# Interface substitutions in a minibinder against a Nannocystis STAS/SEC14 domain-containing protein

The starting design was a 64-residue minibinder that laid two helices across a largely helical surface of its target, a STAS/SEC14 domain-containing protein from Nannocystis.

Target sequence: MHLQISGALDLERTRQMLDRADQVLRETGRAYLLADLTQLSGIPHDSRRAIGEWNKTHDVTAAALYGANFAMRTVTSLLFQAVRLIGNKHFELEFARDEAAARRWIDAHRARQSGPPVDA

Starting design: MSRKEIRDAKINELRSAAADAWEFIEDVLDEHGLGKDTPKAKLVAKLFKRKVEALIELIRELLN

Co-folded model of the target and the binder:
Amino acid sequence: MHLQISGALDLERTRQMLDRADQVLRETGRAYLLADLTQLSGIPHDSRRAIGEWNKTHDVTAAALYGANFAMRTVTSLLFQAVRLIGNKHFELEFARDEAAARRWIDAHRARQSGPPVDA
Amino acid sequence: MSRKEIRDAKINELRSAAADAWEFIEDVLDEHGLGKDTPKAKLVAKLFKRKVEALIELIRELLN
């Protein structure tokens, strides 16, 4: 299960996304972010606060991002690195060429996380 | 569009994206109780500014 972001993230949509993330984390222990960077618009201040507050006690397992040109990819990478540093987070971040590559990366990551140790 | 106009448009796009990202970073710092004078906030600001400025300079060189 993954969280997909496209278009504007007003406060209502942001709360719905965070509630969904809470549900997915409770049910499976893992939540993945899939984001199309060509479709994102600015995130309003109250939405950013809600995400920041959520991140104080929660974390996504990993994020796969796609669709960015070089400049946007660099800025977004810096944003996520800053968030990870500020919150002492350990989530993995992947930049993929397109949505299909991003989904394959998430599926591979999920498969690595889901199995018990073979030798245990 | 002239080469200069293309360059300036790309720099403006980058500056706008960087400003939006920095506002997000500030909100995250505030939620964690980290004021602008704390060592972690200063480090984040320094790294972010350095990388954005380096990218702007690269665009200027490539499209000069």

On binder helix 1, Phe24, Ile25, Val28 and Leu29 covered a hydrophobic patch formed by target Ile51, Leu79, Ala82 and Ile86, while Glu23 and Asp27 paired with target Arg48. Helix 2 ran alongside, from Lys40 at target Asn88 to Leu55 at target Phe70. All structures and effects on binding described here were computed, and none was measured. Each variant was made from and compared with the best design up to that point, termed the reference.

## Helix 1 and the adjoining start of helix 2

H32Y replaced a histidine that rested against target Lys56, Ile86 and Gly87. The substitution was predicted to make the design bind far better, and the variant became the reference. Tyr32 kept those contacts and added hydrogen bonds to target Asn55, including its backbone. The longer ring probably carried its hydroxyl to partners that histidine could not reach.

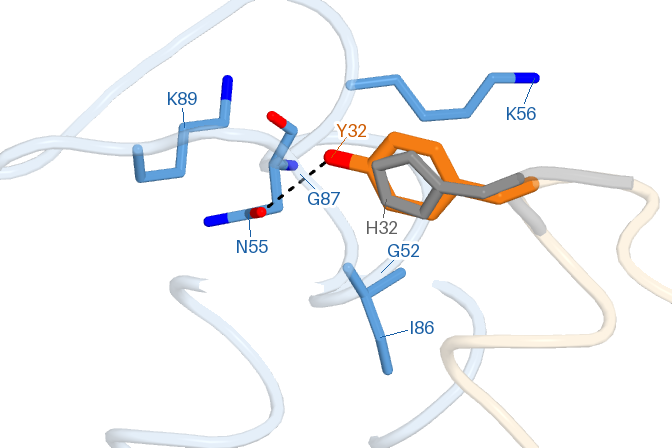
H32Y near target Asn55, Lys56 and Ile86, with the old side chain in gray, the new one in orange and target residues in blue. These views use one predicted model apiece and draw its polar contacts as dashes; the text goes by what most predictions agree on, which may be fewer bonds.

E23Q+F24I altered a glutamate that now only grazed target Arg48 and a phenylalanine seated among target Ile43, Arg48, Ile51 and Leu79. Predicted binding went down sharply. Gln23 had no stable partner, Ile24 reached only target Leu79, and binder Asp27 and Tyr32 each lost hydrogen bonding. Removal of the ring was a plausible cause, although the two substitutions were not separated.

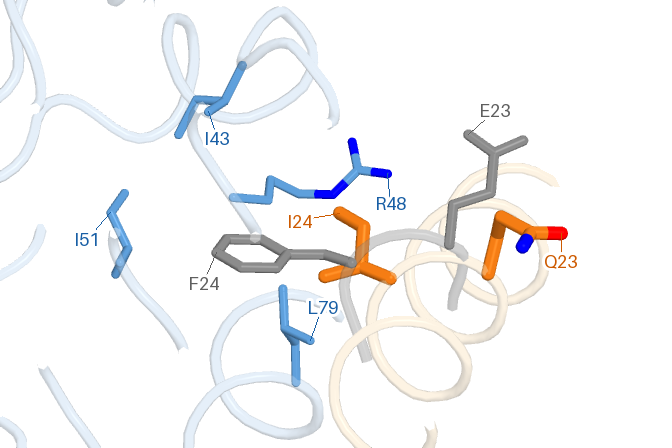
E23Q+F24I with target Ile43, Arg48, Ile51 and Leu79.

L43W enlarged a helix 2 residue that lay against target Leu85. Taken on its own, it appeared to disfavor binding in the model. Trp43 still met the same leucine, so the contacts did not explain the loss; the indole may have been too bulky for this position.

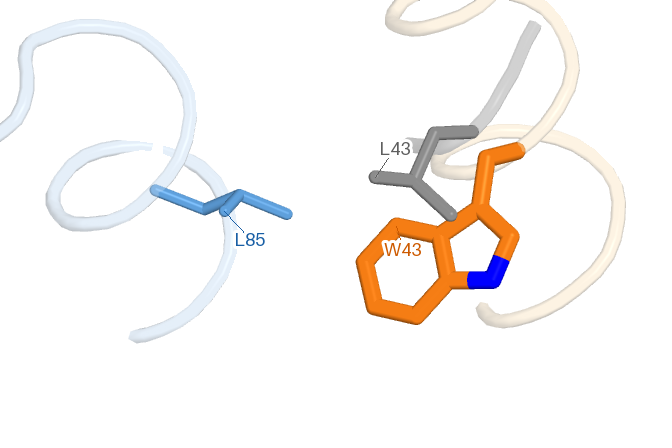
L43W beside target Leu85.

F24S+V44F changed the ring contacting target Ile43, Arg48, Ile51 and Leu79, together with a valine touching target Leu85 and Ile86. The pair was expected to weaken the complex greatly, and the binder could not be placed reliably. Serine may have left a hydrophobic cavity, or phenylalanine may have crowded helix 2 away from the target.

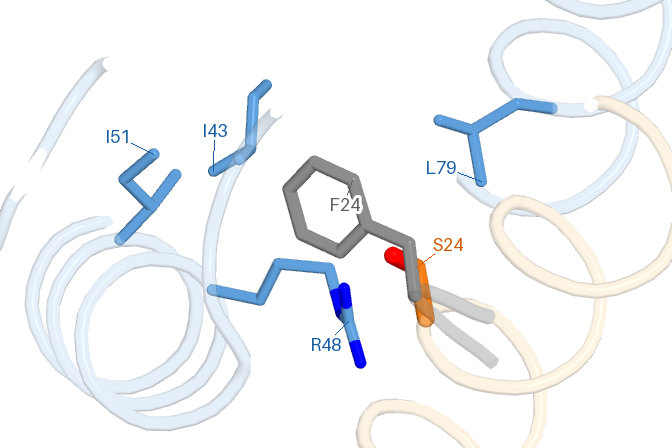
F24S with target Ile43, Arg48, Ile51 and Leu79.

E31H replaced a glutamate that lay over target Gly52, formed a salt bridge with target Arg49 and sat near the like charge of target Glu53. When it was tried, binding dropped steeply, per the model. His31 hydrogen-bonded to Glu53 and the Arg49 backbone, but binder Phe24, Asp27 and Tyr32 lost interactions with target Ile51, Arg48 and Asn55, respectively. Accommodating the imidazole seemed to unsettle the rest of helix 1.

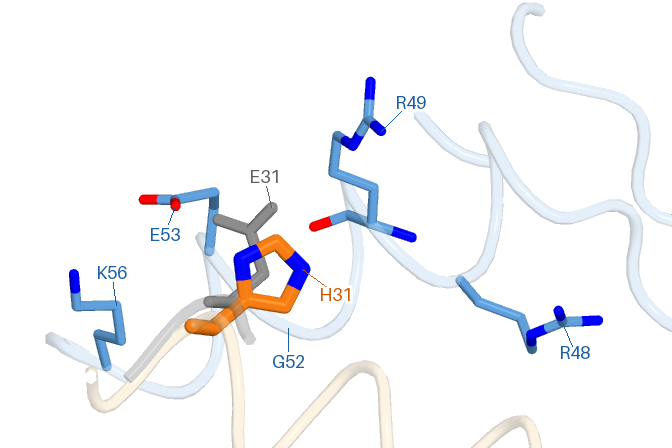
E31H among target Arg49, Gly52, Glu53 and Lys56.

A18V+A21L enlarged two alanines that lightly brushed target Val75 and, for Ala21, target Leu79. The substitutions were predicted to make the design bind far worse, and no dependable binding geometry emerged. The helix probably passed too close to the target to admit one or both larger side chains.

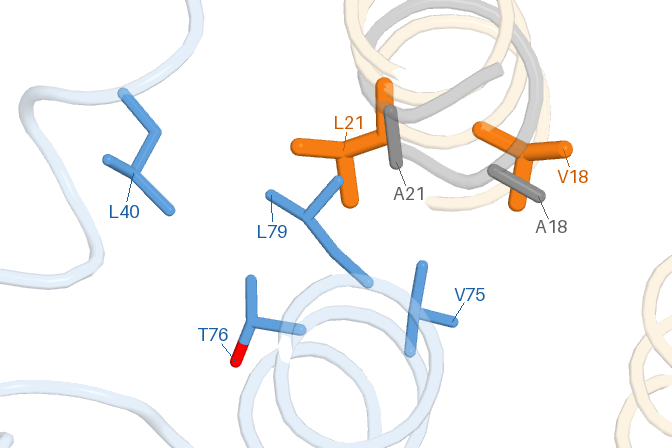
A18V+A21L facing target Val75, Thr76 and Leu79.

## The two ends of the interface and its center

E31V+L55G removed the glutamate lying between target Arg49 and Glu53 and a leucine touching target Thr74. Predicted binding went up, and both substitutions joined H32Y in the reference. Val31 lay against target Arg49, Gly52, Glu53 and Lys56, retaining a backbone hydrogen bond to Lys56, while binder Asp30 took over the salt bridge to Arg49. Gly55 only skimmed target Phe70, binder Leu14 reached target Thr74, and binder Tyr32 bonded to the target Lys56 backbone. Relief of charge repulsion may have helped, but neither substitution was tested alone.

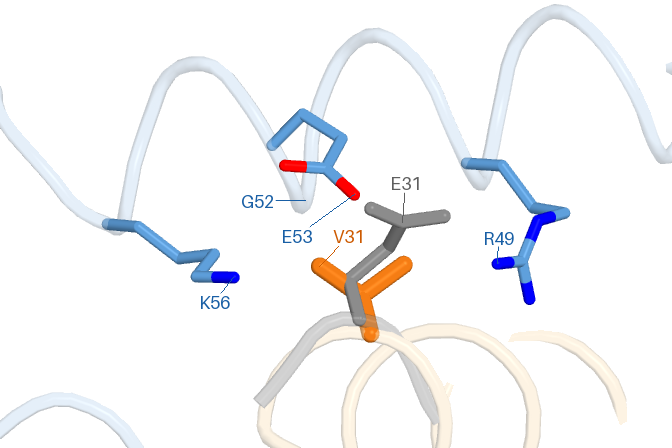
E31V among target Arg49, Gly52, Glu53 and Lys56.

K51G deleted a side chain that leaned on target Leu78. By itself, it appeared to favor modelled binding, and it was carried into the reference. Gly51 made only faint contact with target Thr74 and Leu78, but binder Leu14 gained target Phe70 and Val75, and binder Glu23 formed a salt bridge with target Arg48. Removing the long lysine may have let helix 1 settle closer.

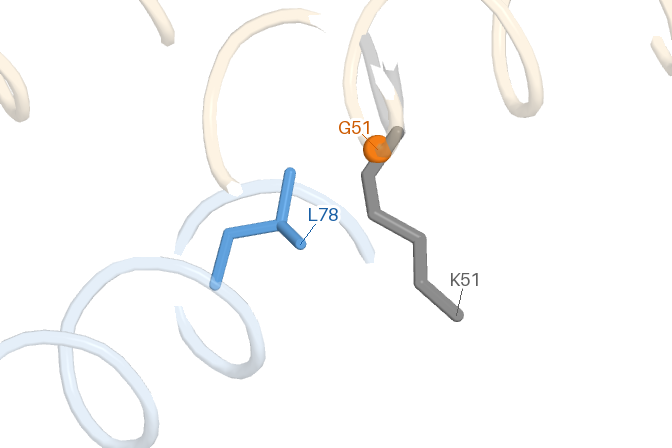
K51G beside target Leu78.

F24L exchanged the ring contacting target Arg48, Ile51 and Leu79 for a smaller aliphatic group. It was expected to weaken the complex. Leu24 no longer reached Ile51, the salt bridge from binder Glu23 disappeared, and binder Asp27 and Tyr32 also lost interactions. Consistent with the isoleucine and serine variants, this pocket seemed to need the reach and flat face of phenylalanine.

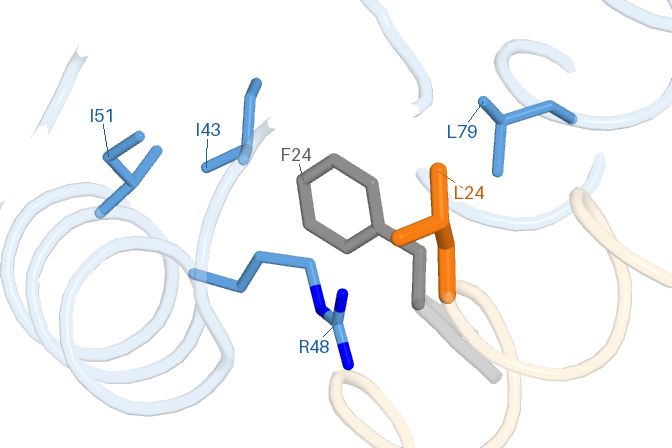
F24L with target Ile43, Arg48, Ile51 and Leu79.

## The surface along target Val75 to Ile86

T38N+V44I changed a loop threonine with no persistent target contact and the valine against target Leu85 and Ile86. Binding held steady, per the model, and the reference was retained. Asn38 stayed out of the interface and Ile44 kept the valine's partners, although binder Leu43 slipped off target Leu85. The added bulk apparently offered little.

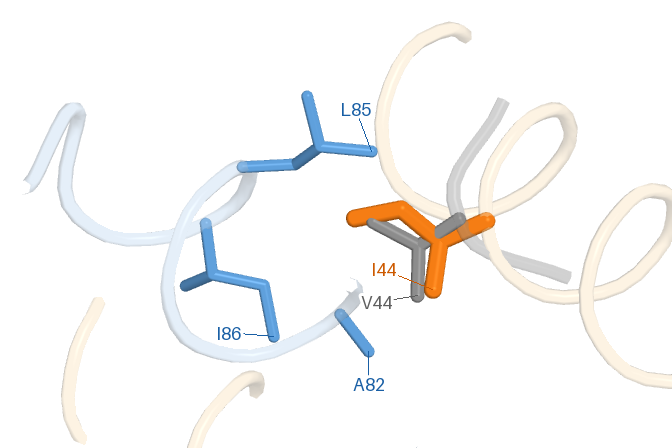
V44I near target Ala82, Leu85 and Ile86.

L43F put an aromatic ring in place of the leucine on target Leu85. The design was predicted to bind about as before, and the substitution was not kept. Phe43 maintained the contact, and binder Val44 gained target Ala82. The position thus seemed to tolerate a ring smaller than that of tryptophan.

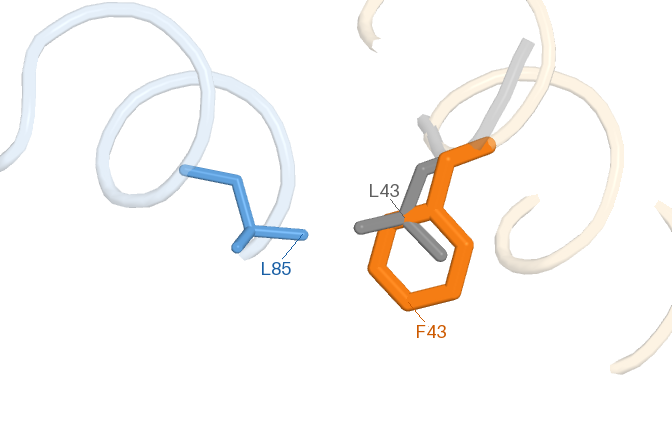
L43F beside target Leu85.

L29I moved the branch point of a side chain touching target Ile86. Computed binding stayed put, as did the reference. Ile29 met the same residue, suggesting that either isomer supplied enough hydrophobic surface.

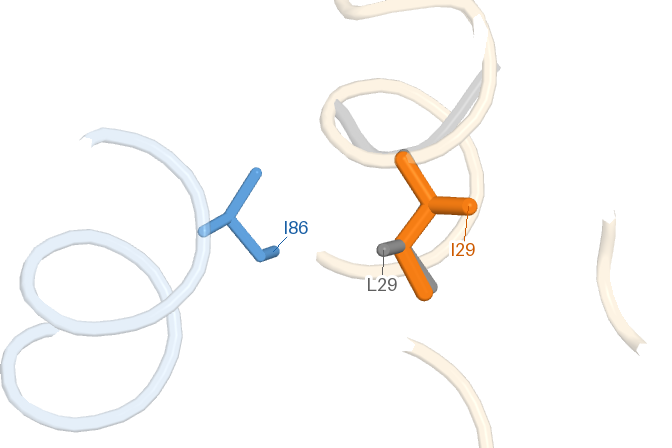
L29I beside target Ile86.

F48Y added a hydroxyl to the ring resting on target Leu78. In isolation, it appeared binding-neutral in the model and was not adopted. Tyr48 preserved the contact, and its hydroxyl found no target partner, so the ring probably did the work in both cases.

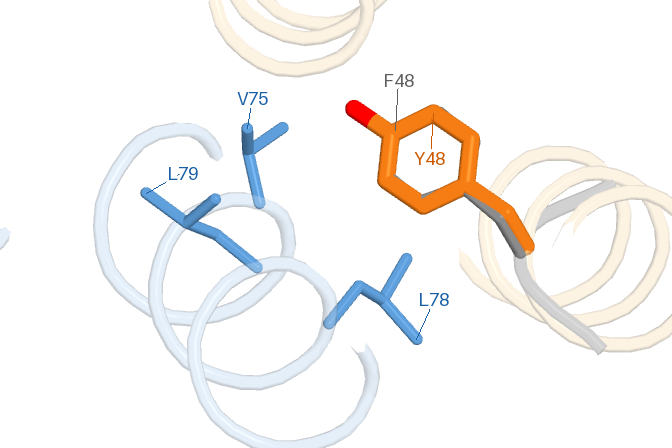
F48Y near target Val75, Leu78 and Leu79.

A21S+I25A altered an alanine that brushed target Val75 and Leu79 and an isoleucine set against target Leu79 and Ala82. The pair was expected to leave the complex about as stable, and the reference stood. Ser21 hydrogen-bonded to the target Val75 backbone, whereas Ala25 made only glancing contacts. Binder Leu47 gained target Leu78, Gln81 and Ala82 as binder Leu14 and Val44 lost contacts, so gains and losses may have cancelled.

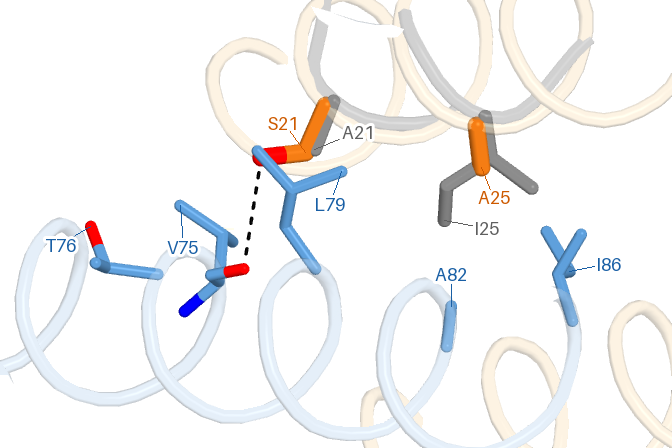
A21S+I25A facing target Val75, Leu79, Ala82 and Ile86.

L47I modified a leucine in marginal contact with target Leu85. With this substitution, modelled binding remained level, and the reference was unchanged. Ile47 only skirted target Leu78 and Leu85, presumably too loosely for its shape to matter.

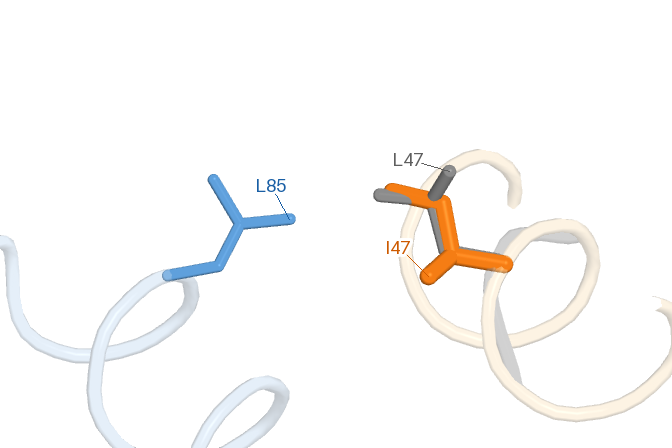
L47I near target Leu85.

F48K replaced the ring on target Leu78 with a flexible, charged chain. It was predicted to make the design bind worse. Lys48 scarcely reached that leucine, and binder Leu14 lost target Phe70 and Val75, although binder Leu47 gained target Leu78, Gln81 and Ala82. Given the tolerance for tyrosine, the loss likely reflected the missing aromatic surface.

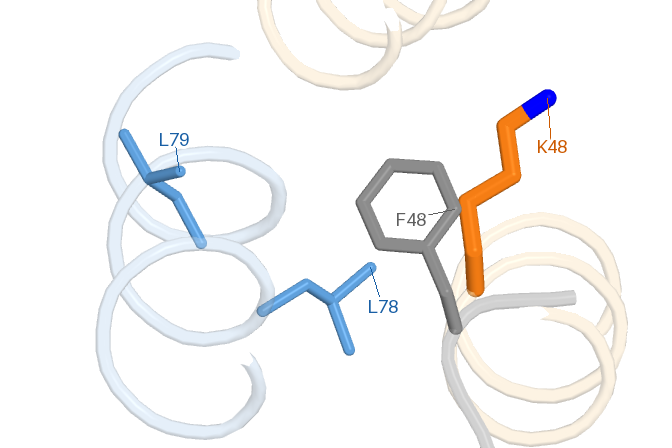
F48K near target Leu78 and Leu79.

L43R introduced a charge where leucine touched target Leu85. Predicted binding stayed essentially where it was, and the leucine was retained. Arg43 still lay against Leu85, probably through its aliphatic stem, with the charged tip free to face solvent.

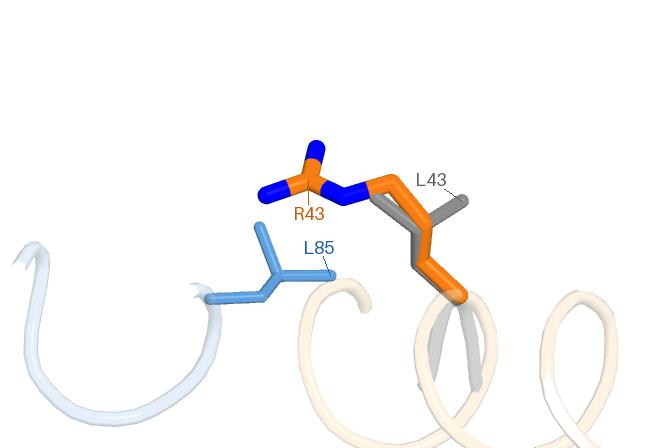
L43R beside target Leu85.

## The polar edge around target Gly52

V31H replaced the valine nestled against target Arg49, Gly52, Glu53 and Lys56. The prediction classified this variant as strongly affinity-reducing. His31 kept those neighbors and hydrogen-bonded to the Arg49 backbone, but binder Asp27 lost its hold on target His45 and Arg49, and binder Asp30 lost its salt bridge. As with E31H, local hydrogen bonding seemed to come at the expense of the surrounding network.

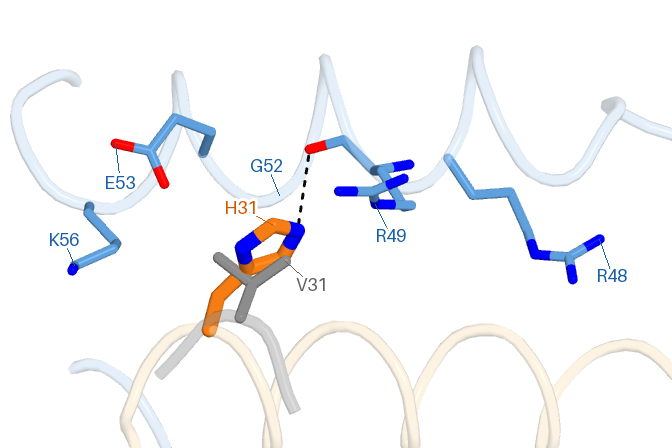
V31H among target Arg49, Gly52, Glu53 and Lys56.

## The interface as a whole

The best design carried H32Y+E31V+L55G+K51G. It was predicted to bind far better than the starting design, with a confidently modelled interface.

Final design: MSRKEIRDAKINELRSAAADAWEFIEDVLDVYGLGKDTPKAKLVAKLFKRGVEAGIELIRELLN

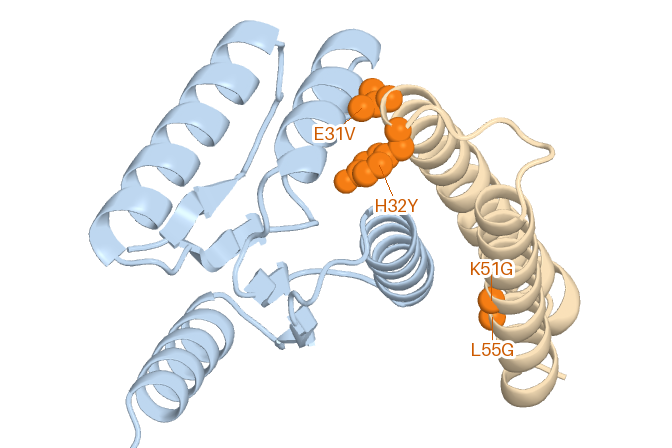
The final complex, with the target in pale blue, the binder in pale orange and side chains that differ from the start as orange spheres.

The predictions favored three aromatic anchors on the binder: phenylalanine at 24 against target Arg48, Ile51 and Leu79, tyrosine at 32 bonded to target Asn55, and phenylalanine or tyrosine at 48 over target Leu78. In the best model, binder Glu23, Asp27 and Asp30 paired with target Arg48 and Arg49, and aliphatic residues at 28, 29 and 44 surrounded target Ile86. Binder Lys40 hydrogen-bonded to the nearby target backbone, and binder Leu14 covered the patch around target Phe70.

The predictions also favored compact side chains where space appeared limited: alanines at 18 and 21, glycine at 51, and valine at 31 together with glycine at 55. Conservative exchanges at 29, 44 and 47 made little difference, and position 43 accepted leucine, phenylalanine or arginine. They disfavored histidine at 31, tryptophan at 43, lysine at 48, joint enlargement of 18 and 21, and every variant that removed the ring at 24.